# Fitting a nanobody to the helices of Mitotic-spindle organizing protein 1

The helices of Mitotic-spindle organizing protein 1 from Tremellales posed a problem of mixed chemistry: a nanobody had to cover hydrophobic side chains while accommodating the charged ones beside them. No experiments were used, so all structures and binding effects here were computed predictions.

Target sequence: MAPTGDEARLQSARETIDALYDLSQLLQTGLDKQTLSICTGMIEAGTNPETLAEVIKELRSQNEASKRRT

Starting nanobody: QWQLVESGGGLVQAGGSLRLSCTASGFTFRPVFMGWYRQTAGNEREWVAFIYGSGKINYADSVKGRFTISRDNAKNTVYLQMNSLKPEDTAVYYCATLPKDPDDPDAYRLYWGQGTPVTVSS

Predicted structure:
């Protein structure tokens, strides 16, 4: 079944996130696909890069806390 | 049954004040942030203010010193006290939050409210 225009756009966006994730792993940034997808959406919503960096720092801090013993 | 319910918008004279509220219902988690965006008549959307899970707060330069964000964790509610309002603050204000997805505890999901309109007349 050939993709429609919306399906092609979604596929292109998925491929972009996949490529960014592969690059992120190579550079050992610690950002997963879901975090990268969130970043893209927040940029589109008008979040400036400095604030986006603070969001990522908070998200990483919460993930580190959840990985500690308990 | 996840909902963000905004309230407090309206019409106010320049120099006046409004207090916006946003209550998260159906959530049982601590989000990465809660906060506000706004969208003007020109369809330009911009970030306004966040309060993070850590308690840290950030403001856009255009509102710093005039707006104050605060949070009541017991009520899952965030507030935006807007003072010294200017006609340029006229926008639809959207609440936003980034909680963990309840269906996937390793994932986060961005939620938006429906928006509350604020008009500041000169």
């Amino acid at each position: 079944m050939a993709p429609t225009g919306d399906e092609a756009r979604l596929q292109s966006a998925r491929e972009t996130i996949d490529a960014l994730y592969d690059l992120s792993q190579l550079l050992q940034t610690g950002l997963d696909k879901q975090t990268l997808s969130i970043c893209t959406g927040m940029i589109e919503a008008g979040t400036n890069p400095e604030t986006l960096a603070e969001v990522i720092k908070e998200l990483r801090s919460q993930n580190e806390a959840s990985k500690r013993r308990t | 049954q996840w909902q963000l319910v905004e309230s407090g918008g309206g019409l106010v004279q320049a120099g006046g004040s409004l207090r916006l509220s946003c209550t998260a219902s159906g959530f049982t988690f601590r989000p990465v942030f809660m906060g506000w965006y706004r969208q003007t008549a020109g369809n330009e959307r911009e970030w306004v203010a966040f309060i993070y899970g850590s308690g840290k707060i950030n403001y856009a330069d255009s509102v710093k010193g005039r707006f104050t964000i605060s949070r009541d964790n017991a009520k899952n509610t965030v507030y935006l006290q807007m003072n010294s309002l200017k006609p340029e603050d006229t926008a639809v204000y959207y609440c936003a939050t980034l909680p963990k997805d309840p269906d996937d505890p390793d994932a986060y999901r961005l939620y938006w409210g429906q928006g509350t309109p604020v008009t500041v007349s000169s």

Numbering ran sequentially along each chain, without an antibody scheme. Every swap was made in the binder, on the best design so far, called the parent.

## CDR2, CDR3 and the helices they faced

The first design was Y52L+A107I+R109H. Binder Y52 had rested against target E54, V55 and E58, A107 had grazed target Q34, and R109 had lacked a steady partner. The swaps left the predicted hold tighter, and this design became the parent.

In a shifted pose, I107 met target R14, I17 and K33, H109 met target L10, and L52 only brushed target V55. Added CDR3 packing probably helped, though no swap was tested alone.

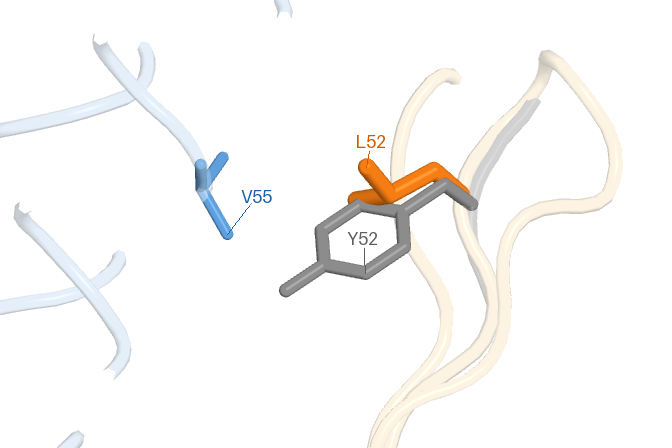
Y52L near target V55, with the old binder laid onto the new pose (old side chain gray, new orange, target blue). Throughout, dashed lines are the polar contacts of just the one model drawn; a bond that most other predictions lack is treated as absent in the text.

In F50I+H109R, the outgoing F50 had covered target M42, T51 and V55, and H109 had touched target L10. I'd call this a loser for predicted binding. I50 kept only target T51, while R109 formed a salt bridge with target D6 but approached target R9. Lost packing and charge repulsion may both have contributed.

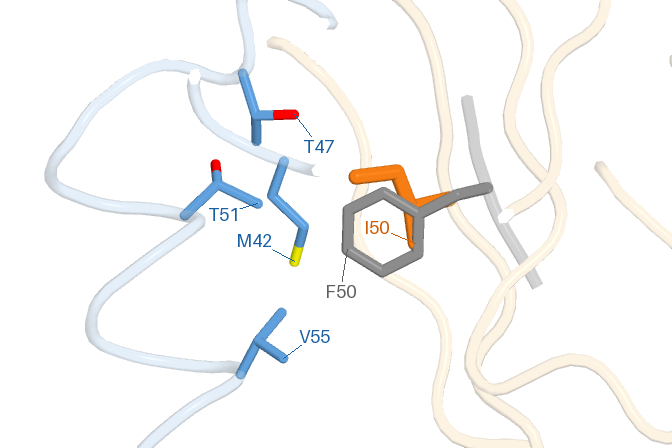
F50I with target M42, T47, T51 and V55.

Before F33L+L110I, binder F33 had touched target M42, and L110 had lain against target E44 and A45, with a backbone hydrogen bond to R9. Swapped into the parent, the pair did not appreciably alter modelled binding and was not kept. The hydrogen bond disappeared, but both side chains retained their packing partners, suggesting that similar hydrophobic residues could substitute.

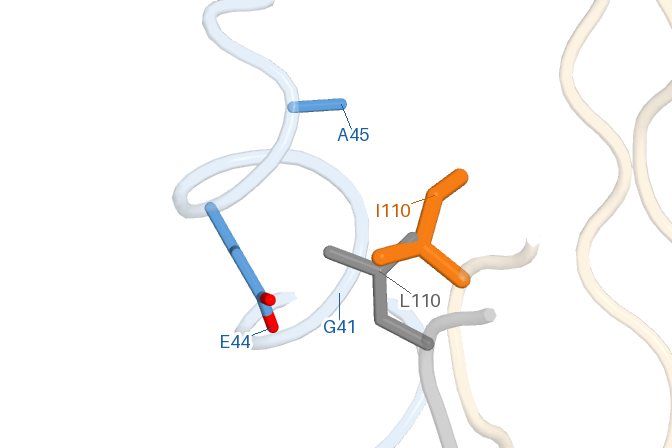
L110I with target G41, E44 and A45.

## CDR1 and its neighbouring loops

Next came V32L+G53S. Binder V32 had touched target I38, while G53 had made no lasting contact. The variant behaved as an improved binder in the predictions and became the parent.

The pose shifted, L32 reached target V55, E58 and L59, and S53 hydrogen-bonded to target E58 and Q62. A longer hydrophobic side chain and a new hydroxyl plausibly secured the same helix together.

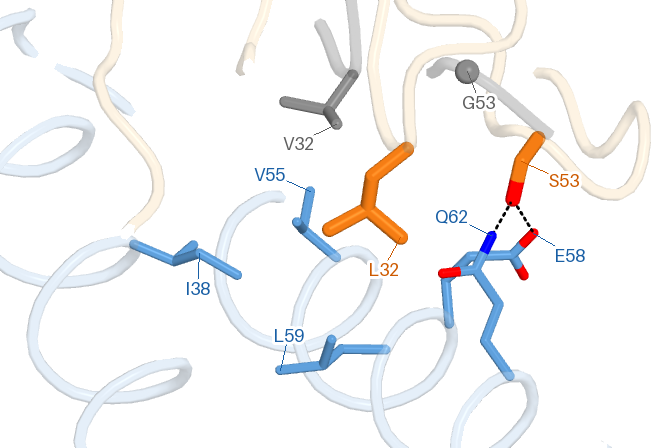
V32L+G53S with target I38, V55, E58, L59 and Q62.

P105D+I107Y replaced a proline that had skimmed target Q34 and an isoleucine lying against target R14, I17 and K33. It left the computed hold looser. Y107 kept those partners and hydrogen-bonded to target D18 and K33, while D105 gained a backbone bond to target Q34. However, binder L32 lost target V55 and E58, which perhaps outweighed the local gains.

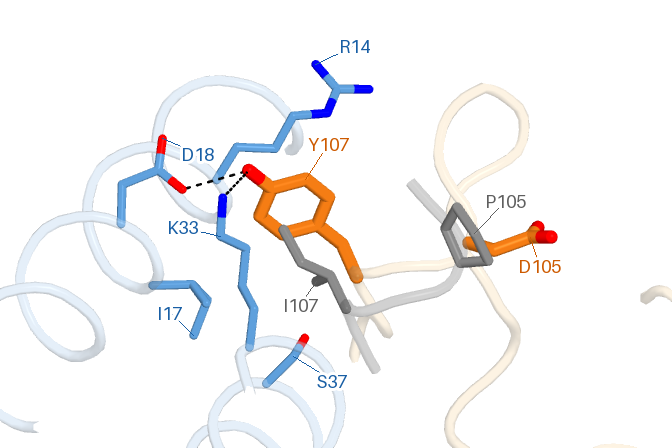
P105D+I107Y with target R14, I17, D18, K33 and S37.

F29G+M34Q changed two CDR1 residues that had no stable contact with the target. I'd call it a winner for predicted binding, and it became the parent. Neither new residue engaged the target either. Binder Y37 regained target A45 and binder D103 left the like-charged target E7, but the contacts did not clearly explain the gain.

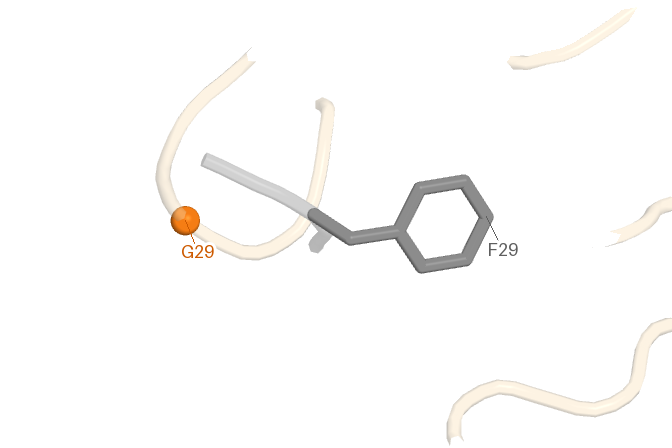
F29G, with the old binder laid onto the new pose and no target residue close enough to draw.

## The hydrophobic centre and its charged rim

In F33D+P102W+H109M, the original F33 had covered target M42 and V55, while P102 and H109 had both touched target L10. Swapped into the parent, the trio severely impaired predicted binding. The binder could not be placed reliably, so its new contacts were unknown. Burying aspartate against hydrophobic residues was one plausible cost, and the bulk of tryptophan another.

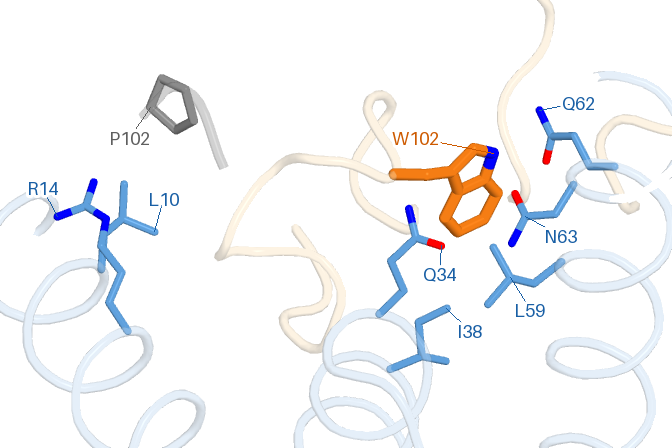
P102W, laid onto the parent's pose, with target L10, R14, Q34, I38, L59, Q62 and N63.

Before L52R+D106H, binder L52 had leaned on target E58, and D106 had touched target K33 and bonded backbone to backbone with target Q34. The variant behaved as a badly compromised binder in the model. R52 formed salt bridges with target E54 and E58, but H106 lacked the backbone bond, and binder L32 left target V55, E58 and L59. Charge pairing, which carries a cost in shedding water, apparently could not repay those losses.

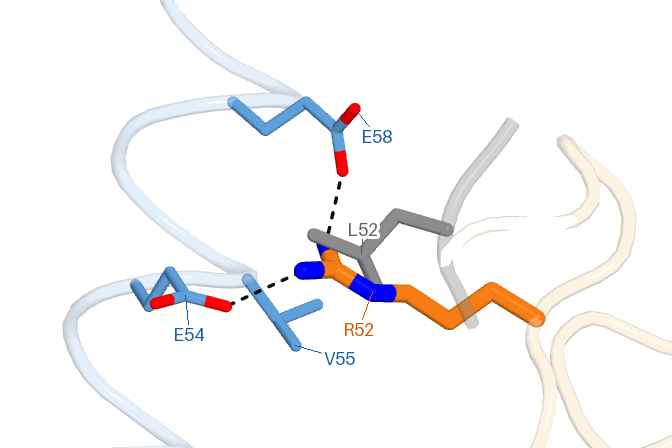
L52R with target E54, V55 and E58.

L32F+L98F enlarged two leucines, the first seated against target V55, E58 and L59, the second against target I38. It left the predicted hold looser. F32 touched target I38, V55, L59 and Q62, and F98 added target G41 and M42. Binder S53 and S54 lost hydrogen bonds to target E58, suggesting that the rings displaced CDR2.

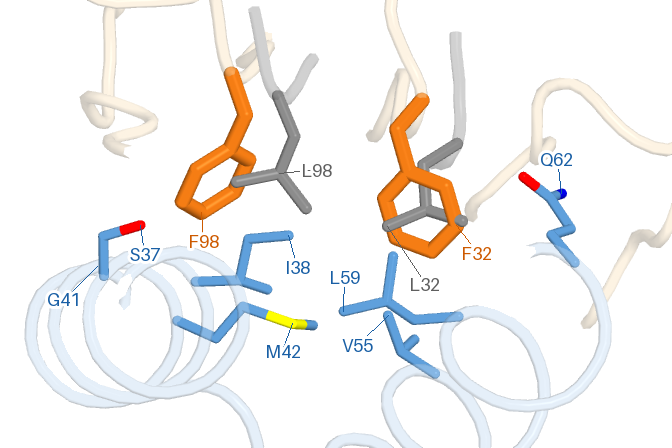
L32F+L98F with target S37, I38, G41, M42, V55, L59 and Q62.

L32A+H109L shortened the same L32 and replaced the histidine beside target L10. I'd call it a loser for computed binding. L109 touched target R9 and L10, but A32 reached only target I38. Alanine was probably too short to fill leucine's place.

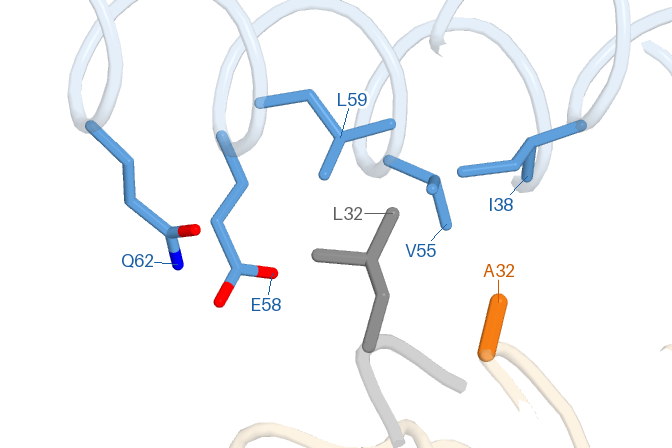
L32A with target I38, V55, E58, L59 and Q62.

L32Y+L52T exchanged two leucines that had both touched target E58. Swapped into the parent, it sharply impaired modelled binding. Y32 met target I38, V55 and L59, T52 found no regular partner, and binder S53 lost its backbone bond to target E58. Weaker engagement of that glutamate again seemed a likely cause.

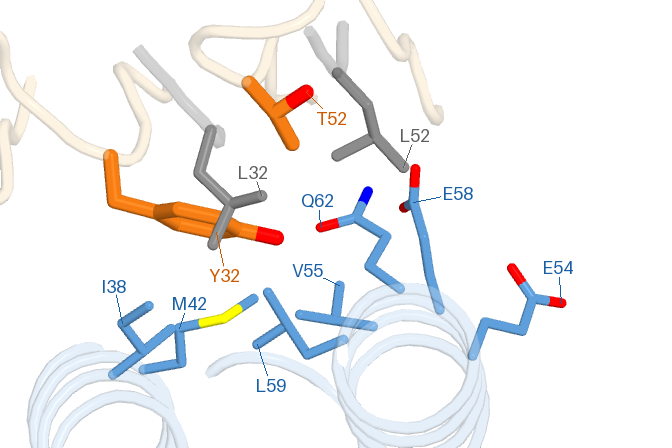
L32Y+L52T with target I38, M42, E54, V55, E58, L59 and Q62.

L32V+H109R restored two starting residues, where leucine had spanned target V55, E58 and L59 and histidine had met target L10. The variant behaved as a much poorer binder in the predictions. V32 kept only target L59, R109 sat near target R9, and binder S53 lost its bonds to target E58. Shorter reach and repulsion may have added up.

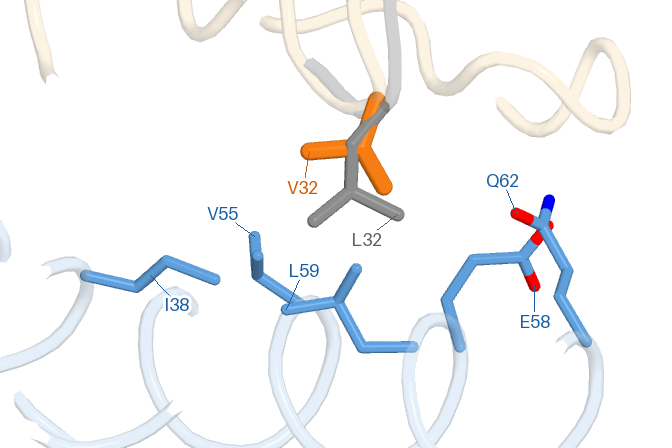
L32V with target I38, V55, E58, L59 and Q62.

L32V+F33L+K56S altered that leucine again, along with the ring over target M42 and V55 and the lysine paired with target E54. It left the expected hold looser. V32 touched only target I38, L33 kept only target M42, and S56 hydrogen-bonded to target E58. Since F33L had been tolerated in an earlier parent, the shorter residue 32 and the missing salt bridge were likelier causes.

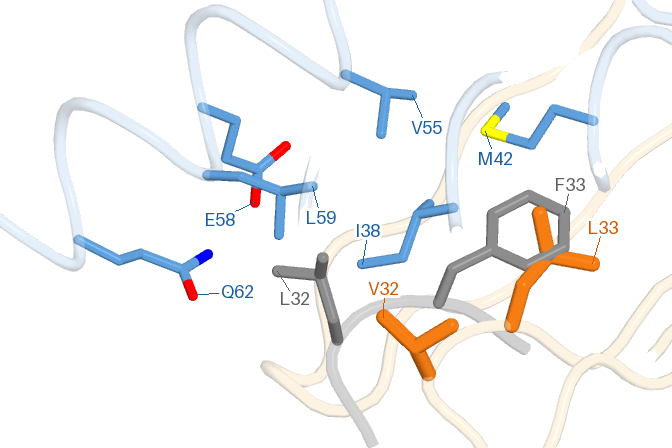
L32V+F33L with target I38, M42, V55, E58, L59 and Q62.

## The CDR2 serines and the length of CDR3

Before L52S+S54Q+H109F, binder L52 had touched target E58, S54 had hydrogen-bonded to it, and H109 had met target L10. I'd call this design a heavy loser for predicted binding. S52 and Q54 both engaged target E58, and F109 spread across target L10, A13, R14 and I17. Binder W2, S53 and D101 lost contacts, though these changes did not readily explain so large a drop.

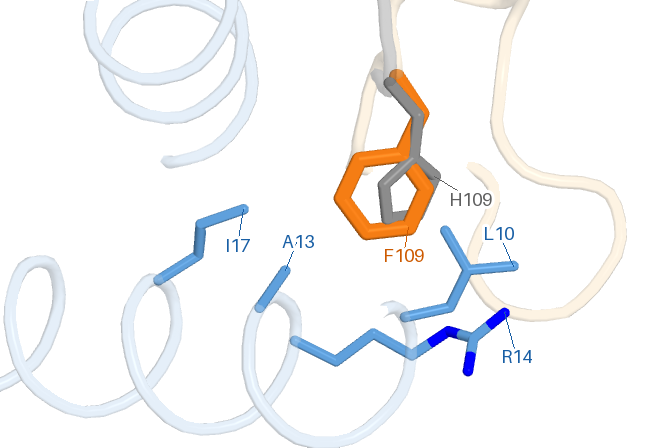
H109F with target L10, A13, R14 and I17.

In D106S+I107P, the outgoing aspartate had engaged target K33 and Q34, and the isoleucine target R14, I17, K33 and S37. Swapped into the parent, the pair greatly impaired computed binding. S106 lost steady contact, P107 merely grazed target S37, and binder D101 lost its salt bridge to target R14. Proline's constrained backbone may have reshaped the loop.

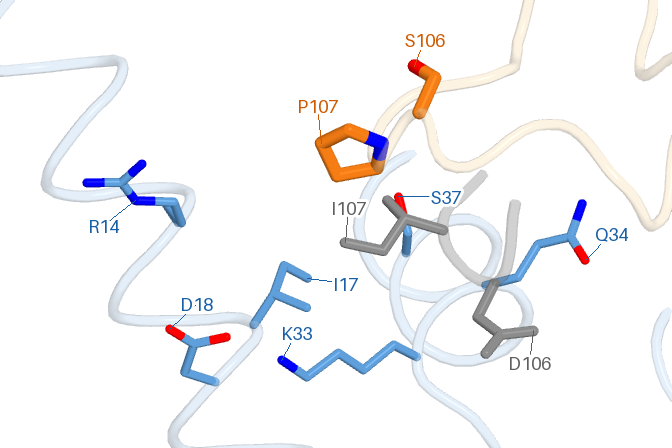
D106S+I107P with target R14, I17, D18, K33, Q34 and S37.

L32V+L110F changed the leucine at target V55, E58 and L59 and another over target G41 and M42. The variant behaved as a compromised binder in the model. F110 added target A45, but binder W112 lost it. V32 retained only target L59, and binder S53 lost its backbone bond to target E58, so the ring probably offered too little to offset valine.

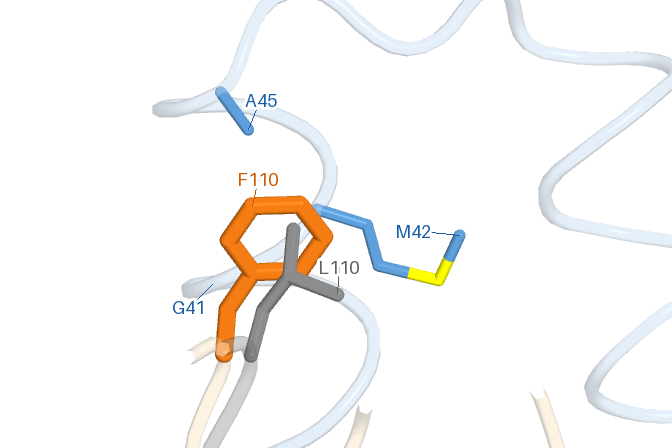
L110F with target G41, M42 and A45.

L32N+S53K replaced the same L32 and the serine hydrogen-bonded to target E58. It left the predicted hold far looser. N32 touched only target I38, and K53 made no persistent contact despite the acidic residues nearby. Polar asparagine probably suited the hydrophobic patch poorly, and lysine may have been too long to replace serine.

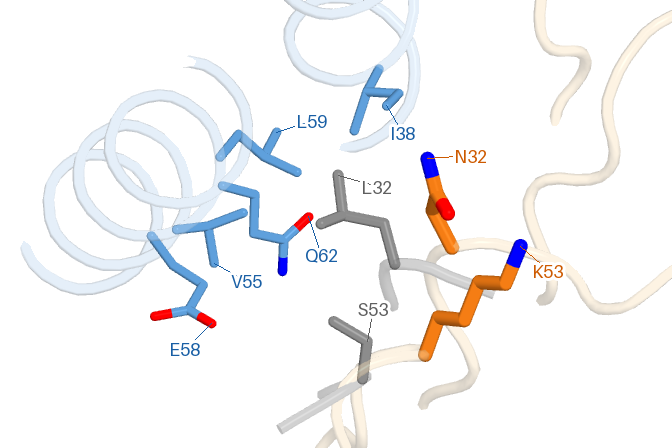
L32N+S53K with target I38, V55, E58, L59 and Q62.

## The whole interface

The best design combined Y52L+A107I+R109H, V32L+G53S and F29G+M34Q. It was predicted to bind far better than the starting nanobody, with a confidently modelled interface.

Final sequence: QWQLVESGGGLVQAGGSLRLSCTASGFTGRPLFQGWYRQTAGNEREWVAFILSSGKINYADSVKGRFTISRDNAKNTVYLQMNSLKPEDTAVYYCATLPKDPDDPDIYHLYWGQGTPVTVSS

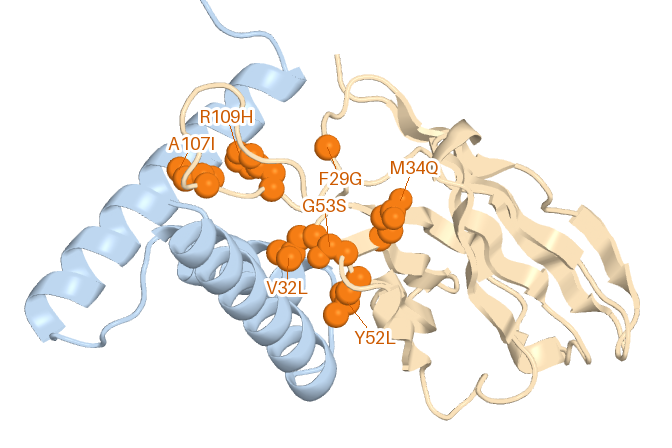
The final complex, with the target pale blue, the binder pale orange and side chains that differ from the start as orange spheres.

At the centre, the predictions favored leucine at binder position 32 against target V55, E58 and L59, supported by hydrophobic residues at binder positions 33, 50, 98 and 110. At the acidic rim, they favored binder L52 and the small hydrogen-bonding S53 and S54 around target E58, with binder K56 pairing with target E54. In CDR3, they favored the backbone bond from D106 to target Q34, I107 against target R14, I17 and K33, and H109 beside target L10.

Because swaps came in groups, each preference remained an inference. The predictions argued against smaller, aromatic or polar replacements for binder L32, and against aspartate at binder position 33, long positive side chains at 52, 53 or 109, and proline at 107. Above all, they favored preserving the packing and hydrogen bonds around target E58 over adding contacts at their expense.